Interviewer: What surface does this binder cover? The target is a SpoIIAA-like protein from Maricaulis, and the design is a 78-residue minibinder.

Target: MKHELEVDAENQWILVRFRGEIAEGDALALMQRAVQMPGWTPACDRIVVYEDDSDLNQLDVASFERLSAGLAEFIRAHYGDTPSRSAQVCNDVMKRVLLEFWVNLTEDGYPAKLQLFDTVQEAKAWLLRERKDRDGRD

Starting design: SRRRIRYRDPENAAELKRRLVEAGEELLEEKRPVISEGLYDRFARLLERFAEGEDDDDTVKELFELALEIYRKYSAAQ

Structure prediction before any mutation:
């Protein structure tokens, strides 16, 4: 498989790296696999990286809308009331623009915080900071 | 644990709009030399209207459709 999937139990996140053509169902299928992997718990946030050689050309607005609905349903089913975050990582202008539109359309009513970053390091920092803030309030 | 949070933050909505406008402007700046004049003008005019207050979901979807059209035609020419 060109796409890569890891569950990092120590840092409590799923990490997906897209390479090559991305089909509409790929993200959801990888997330469904991730919750079956050792180390996954509802404490695991989600990081999705769009590598330079990934390509979104198969997708249209309806594909992105179905992705939003499918991922929202997935999060509700497997995370329940546990707060979680989805970090998207993309440093390519063209793909980043598409992802900004997707995030904008998806934000209302989505069962997790969703944000886009240029680098994996920024995404990881955001996840760790949000956890620290959440834990400090309780 | 805490109750599930369903809060919509008005500051988050404004931030998302600002990011979308900036991303669209960056696209136009980077691809101006290669995007057909008609497609460029349609995206630019609609992005301007979005920034000025026409920011409903239908406008976002129309911009998204145009951004996808730009992506498909010009992404490989990066």
């Amino acid at each position: 498989m060109k796409h890569e999937l890891e569950v990092d139990a120590e840092n409590q996140w799923i990490l997906v790296r897209f390479r090559g053509e991305i089909a509409e169902g790929d993200a959801l299928a990888l997330m469904q696999r991730a919750v079956q992997m050792p180390g996954w718990t509802p404490a695991c946030d989600r990081i999705v990286v769009y590598e330079d050689d990934s390509d979104l050309n198969q997708l249209d607005v309806a594909s992105f809308e179905r992705l939003s609905a499918g991922l929202a349903e997935f999060i509700r089913a497997h995370y329940g009331d546990t707060p979680s975050r989805s970090a998207q990582v993309c440093n390519d202008v063209m793909k980043r623009v598409l992802l900004e539109f997707w995030v904008n359309l998806t934000e209302d009513g989505y069962p997790a915080k969703l944000q886009l970053f240029d680098t994996v390091q920024e995404a990881k920092a955001w996840l760790l900071r949000e956890r620290k803030d959440r834990d400090g309030r309780d | 644990s805490r109750r599930r949070i369903r809060y919509r933050d008005p500051e988050n909505a404004a931030e998302l709009k600002r990011r979308l406008v900036e991303a669209g402007e960056e696209l136009l700046e980077e691809k101006r030399p290669v995007i057909s004049e008609g497609l460029y003008d349609r995206f630019a005019r609609l992005l301007e209207r979005f920034a000025e207050g026409e920011d409903d979901d239908d406008t976002v979807k129309e911009l998204f459709e145009l951004a996808l059209e730009i992506y498909r035609k010009y992404s490989a020419a990066q």

Designer: It covers a largely hydrophobic face of one target helix, along with a neighbouring loop and helix, all bordered by charged and polar residues. The binder's first and third helices make most of the contacts. Every structure and change in binding here is computed rather than measured.

Interviewer: Each mutant is compared with the incumbent, the best design so far. What does N12R do in the binder's first helix?

Designer: It is expected to be a stronger binder, and becomes the incumbent. Asparagine only grazes the target's E107. Arginine forms a salt bridge with it and hydrogen bonds to the target's Q115 and L114 backbone. Its length and positive charge appear to suit this polar edge.

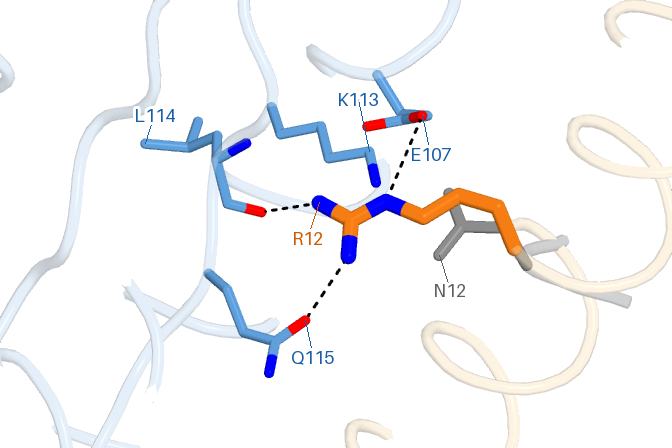
N12R beside target E107, L114 and Q115, with the old side chain gray, the new one orange and the target's residues blue. Here and below, any dashes link polar atoms that lie close in one sampled model; the text goes by what most predictions agree on, which may be fewer bonds.

Interviewer: And L68F, in the third helix?

Designer: That mutant is expected to be a weaker binder, so leucine stays. Leucine rests against the target's D60, V61 and L98. Phenylalanine keeps those contacts and adds target L59 and F64. The extra contacts don't explain the loss, though the ring may crowd the site.

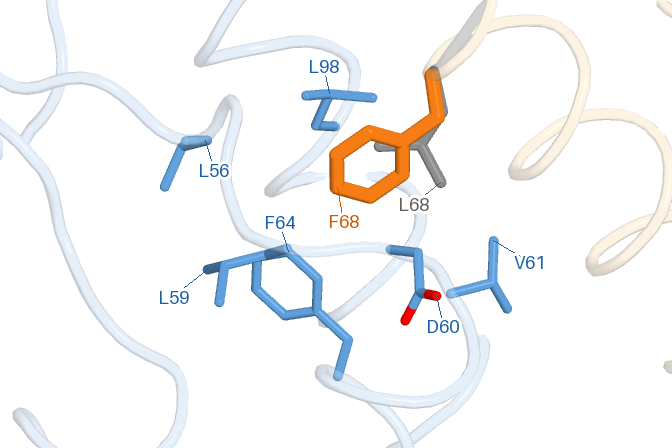
L68F among target L59, D60, V61, F64 and L98.

Interviewer: What about Y71W, a turn further along?

Designer: A far weaker binder is expected. Tyrosine lies between the target's D55 to N57 loop and its M94, K95 and L98, hydrogen bonding to D55 and the L56 backbone. Tryptophan has the same neighbours but makes neither bond, which suggests that the hydroxyl matters. Tyrosine is kept.

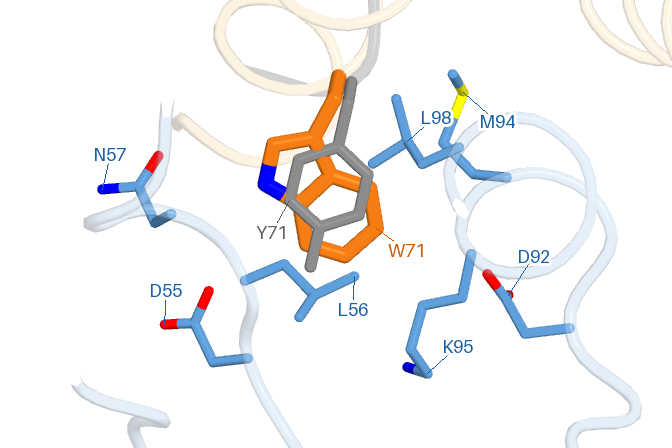
Y71W with target D55, L56, N57, M94, K95 and L98.

Interviewer: How does E30V fare, back in the first helix?

Designer: Predicted binding is about the same, and the incumbent stands. Glutamate and valine both lean on the target's V93, so a more hydrophobic partner seems to add little there.

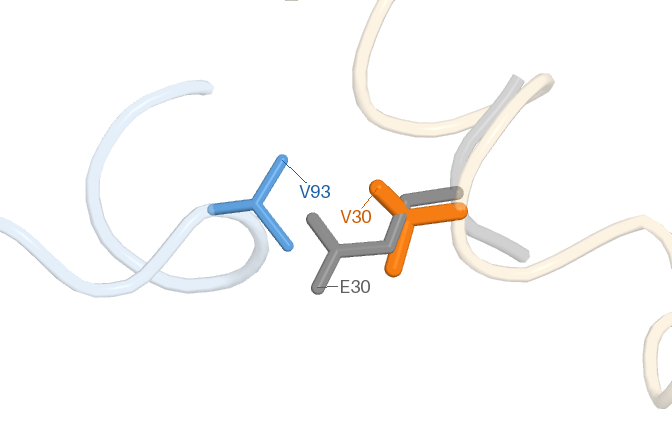
E30V next to target V93.

Interviewer: Suppose L63I and Y74A come together in the third helix.

Designer: The pair is expected to make a weaker binder and is dropped. Isoleucine still meets the target's F101, and position 74 only brushes target M94 with either residue. The binder's Y71 also loses its contact with target K95. Neither substitution can be blamed alone.

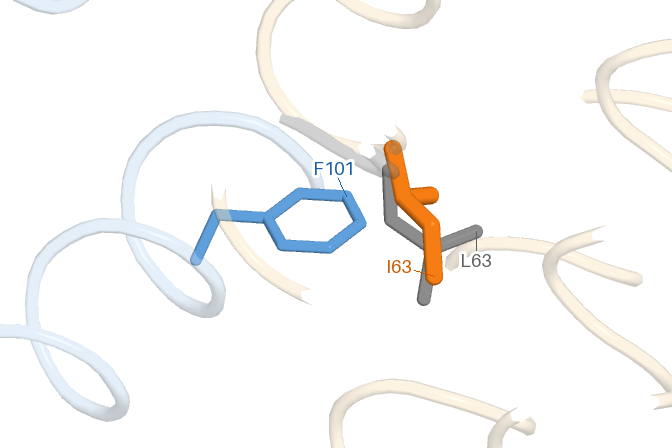
L63I against target F101.

Interviewer: What happens with E15S, in the first helix?

Designer: It is expected to be an equally strong binder, give or take, and isn't adopted. Neither glutamate nor serine keeps up any contact with the target, which probably explains the indifference.

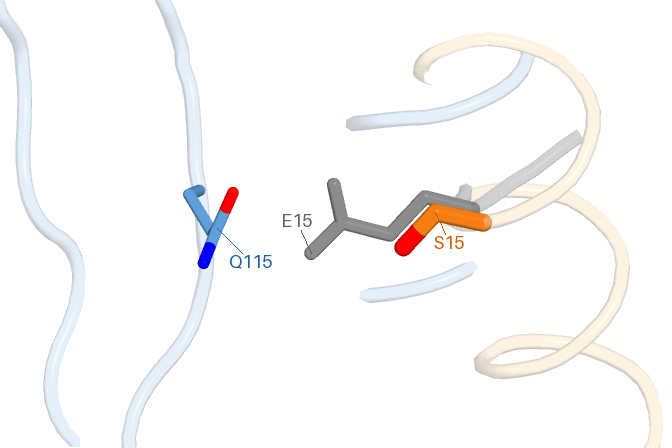
E15S shown with target Q115.

Interviewer: And L20H, in the same helix?

Designer: This one is expected to be a much weaker binder, so the incumbent holds. Leucine sits against the target's E100, F101 and N104, while histidine keeps F101 and N104 but loses E100. That is a modest change for so large an effect. A rigid, polar ring may fit badly in this space.

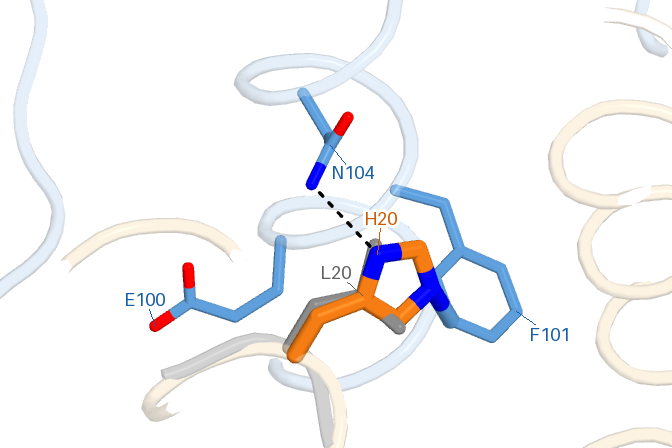
L20H facing target E100, F101 and N104.

Interviewer: What of F43L in the second helix, combined with Y71Q?

Designer: Together they are expected to give a far weaker binder, and neither is kept. Leucine loses the contact that phenylalanine has with the target's F101. Glutamine hydrogen bonds to target N57 and still touches M94, but gives up tyrosine's bonds to D55 and L56 and its packing against K95 and L98. The binder's K31 also leaves target M94, though its A23 and K61 gain contacts. Either missing ring could contribute to the loss.

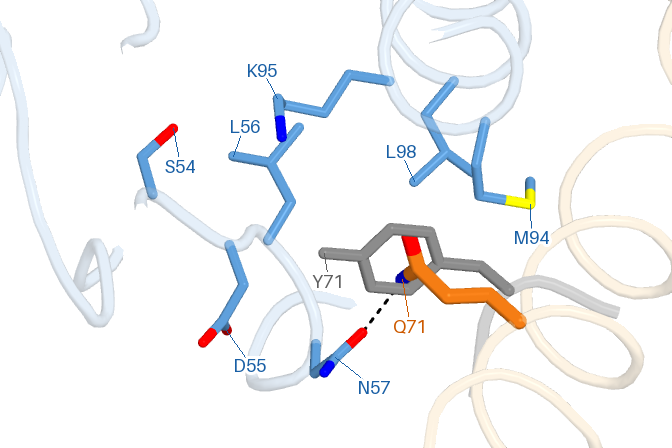
Y71Q with target D55, L56, N57, M94, K95 and L98.

Interviewer: How about V60L, in the third helix?

Designer: The mutant is expected to be a stronger binder, so V60L joins N12R in the incumbent. Valine touches the target's F101 and L105, and leucine reaches N104 as well. The backbone of the binder's K17 also gains a hydrogen bond to that asparagine. The extra carbon plausibly fills the space against the target helix more fully.

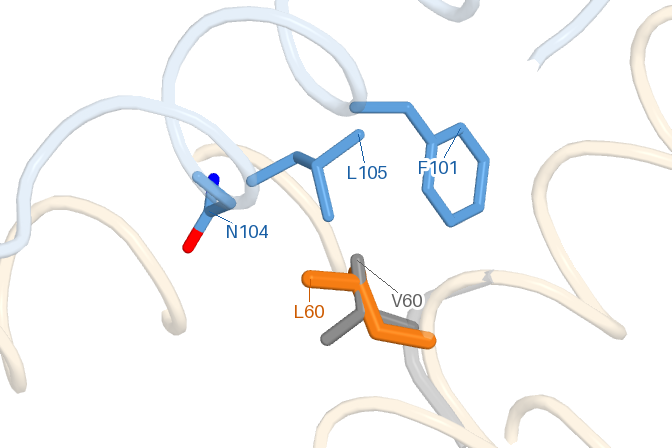
V60L beside target F101, N104 and L105.

Interviewer: And its neighbour, with K61Y?

Designer: No real change in binding is predicted, and lysine stays. Lysine forms a salt bridge with the target's E65 and touches its L105. Tyrosine trades the salt bridge for a hydrogen bond and lies against target V61, E65 and L105, while the binder's R72 loses a bond to the target's N57 backbone. Gains and losses seem to cancel.

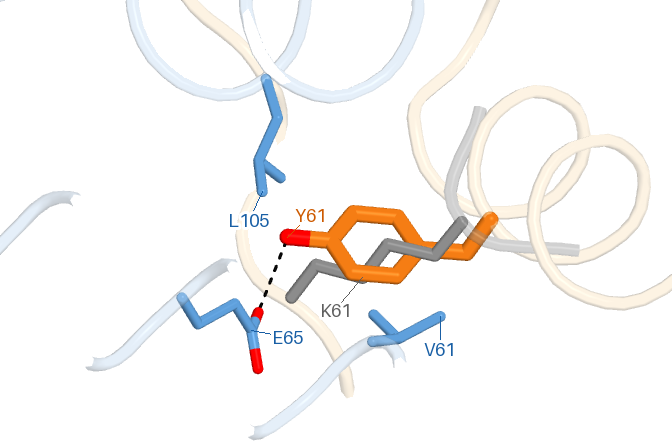
K61Y near target V61, E65 and L105.

Interviewer: What does E26Y do in the first helix?

Designer: It is expected to make a weaker binder and is set aside. Both residues touch the target's V93, but only glutamate forms a salt bridge with its R96. Losing that charge pair may be the cost, although other contacts shift too, and the bond from binder K17 to target N104 disappears.

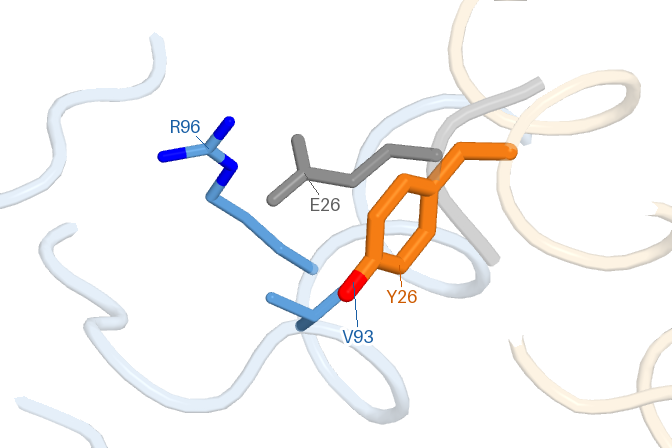
E26Y alongside target V93 and R96.

Interviewer: And R4N, in the loop before that helix?

Designer: Expected binding is essentially level, so the incumbent remains. Arginine only skims the target's D108, and asparagine has no lasting contact. There appears to be little to lose.

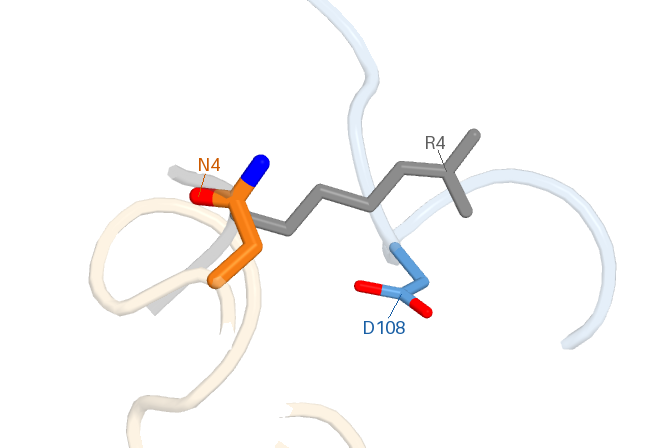
R4N shown with target D108.

Interviewer: What if position 12 changes again, with R12H?

Designer: The mutant is expected to be neither a stronger nor a weaker binder, and arginine is retained. In this incumbent, arginine hydrogen bonds to the target's Q115 and L114 backbone. Histidine instead rests on target K113, which gains a salt bridge with the binder's D9. This edge seems to accept more than one arrangement.

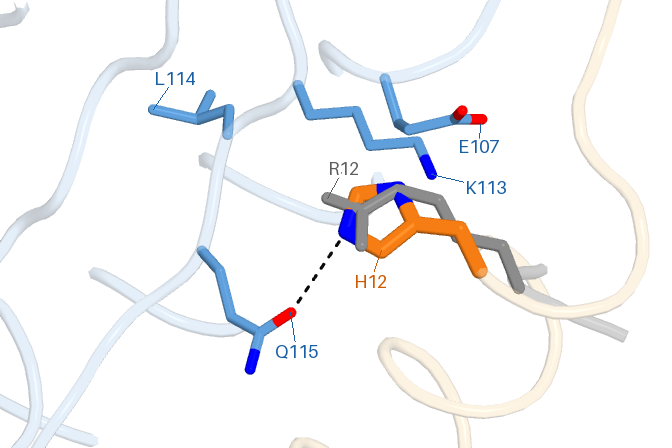
R12H with target E107, K113, L114 and Q115.

Interviewer: How does A23F do, in the first helix?

Designer: A weaker binder is the expectation, so alanine stays. Its methyl group sits on the target's V97. Phenylalanine lies against target R96 and E100 instead. R96 loses its salt bridge with the binder's E26 and ends up near the binder's R19, another positive charge. The ring is probably too large for alanine's place.

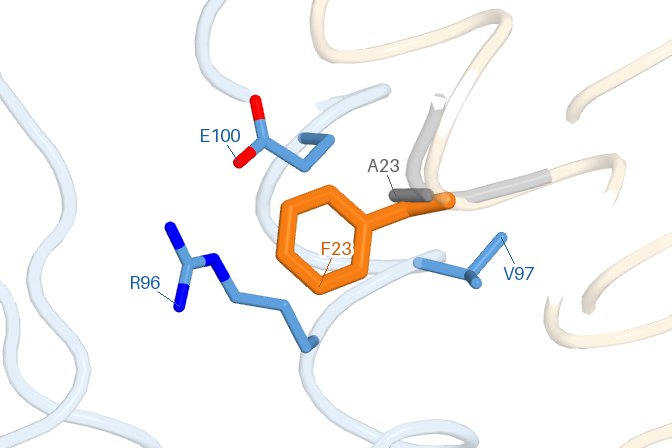
A23F beside target R96, V97 and E100.

Interviewer: And F64E, in the binder's third helix?

Designer: It is expected to be a weaker binder and goes no further. The binder's phenylalanine nestles among the target's V61, F64, L98, F101, W102 and L105. Glutamate keeps only V61 and F101. It likely suffers both from lost packing and from carrying a charge into a hydrophobic pocket.

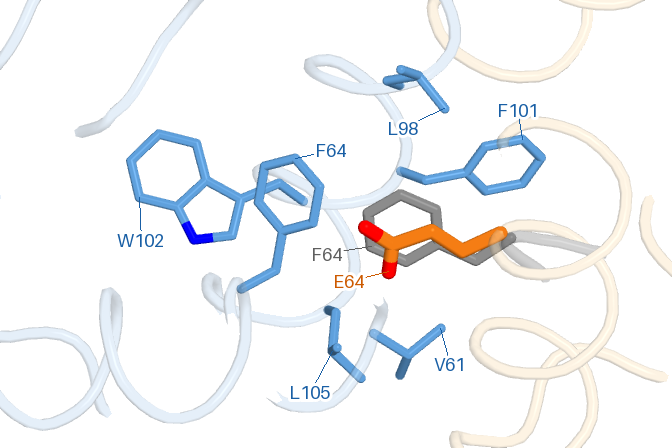
Binder substitution F64E among target V61, F64, L98, F101, W102 and L105.

Interviewer: What comes of pairing L20S with D57A, in the third helix?

Designer: That mutant is expected to be a stronger binder, and both substitutions enter the incumbent. Serine gives up leucine's packing on target E100 and N104, but still touches F101 and now hydrogen bonds to N104. Alanine just reaches target L105, where aspartate has no steady contact. Elsewhere, the binder's R6 gains a salt bridge and a backbone hydrogen bond with target D108, while its L16, K17 and K61 each lose a contact. A small polar residue may fit at position 20 where histidine doesn't, but the credit can't be divided between the substitutions.

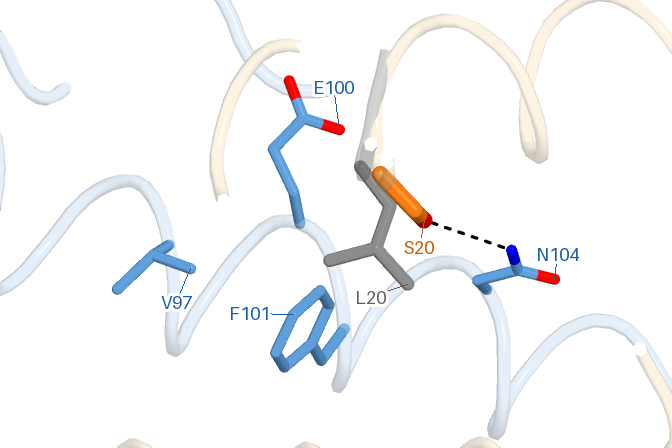
L20S facing target V97, E100, F101 and N104.

Interviewer: What about E30T?

Designer: A binder of similar strength is expected, and glutamate is kept. Threonine has only a glancing contact with the target's V93, where glutamate packs against it. As with valine, the side chain here seems to matter little.

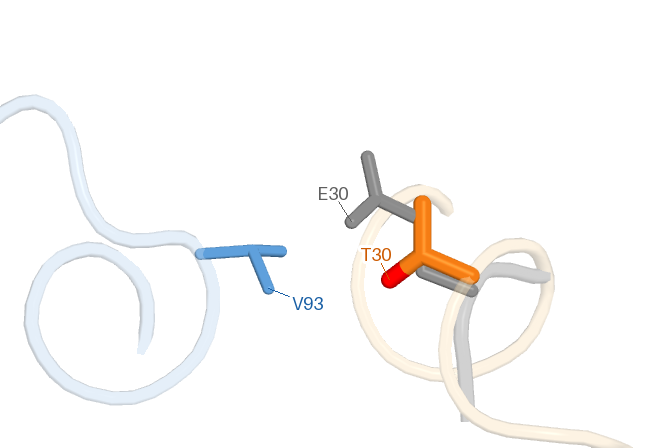
E30T next to target V93.

Interviewer: And E26F?

Designer: Binding is predicted to stay much as it is, so the incumbent stays too. Phenylalanine lies against the target's V93, whereas glutamate in this incumbent hardly reaches V93 or R96. That may explain the contrast with E26Y, since here there is no salt bridge for a ring to remove.

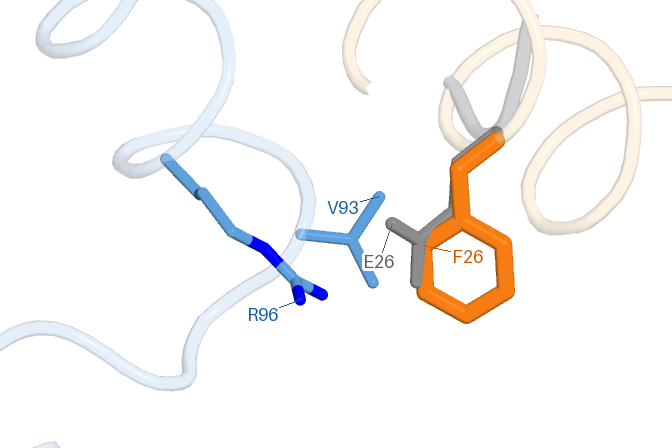
E26F alongside target V93 and R96.

Interviewer: Which design comes out best overall?

Designer: The one carrying N12R, L20S, D57A and V60L. It is expected to be a far stronger binder than the starting design, and its interface is predicted with confidence.

Final design: SRRRIRYRDPERAAELKRRSVEAGEELLEEKRPVISEGLYDRFARLLERFAEGEDDADTLKELFELALEIYRKYSAAQ

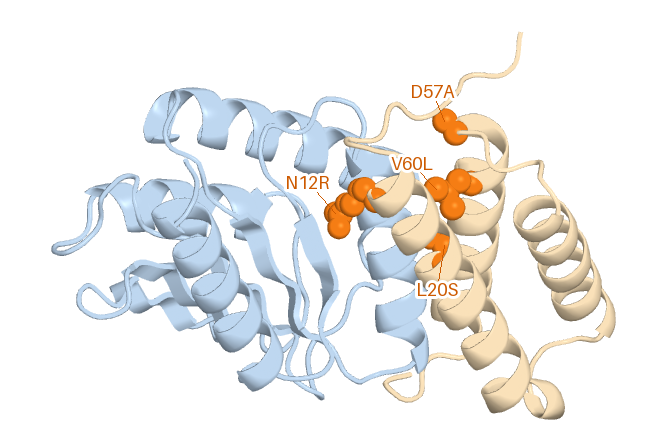
The whole final complex, with the target pale blue, the binder pale orange and the side chains that differ from the start as orange spheres.

Interviewer: So what does this target want from a binder?

Designer: The predictions favor a hydrophobic core on the binder's third helix, with leucines at 60 and 68 and phenylalanine at 64 covering the target's V61, L98, F101 and L105. Binder F43 and L63 also meet target F101, though neither is varied alone. At binder position 71 they favor tyrosine, which both packs and hydrogen bonds to the target's loop.

On the first helix, they favor alanine at 23, and serine at 20 when paired with alanine at 57. Arginine or histidine at 12 can engage the target's polar edge. Binder positions 4, 15, 30 and 61 tolerate the substitutions tried, and glutamate at 26 seems useful only when it pairs with target R96.

They argue against larger rings at binder positions 23, 68 and 71, histidine at 20, and a negative charge at 64.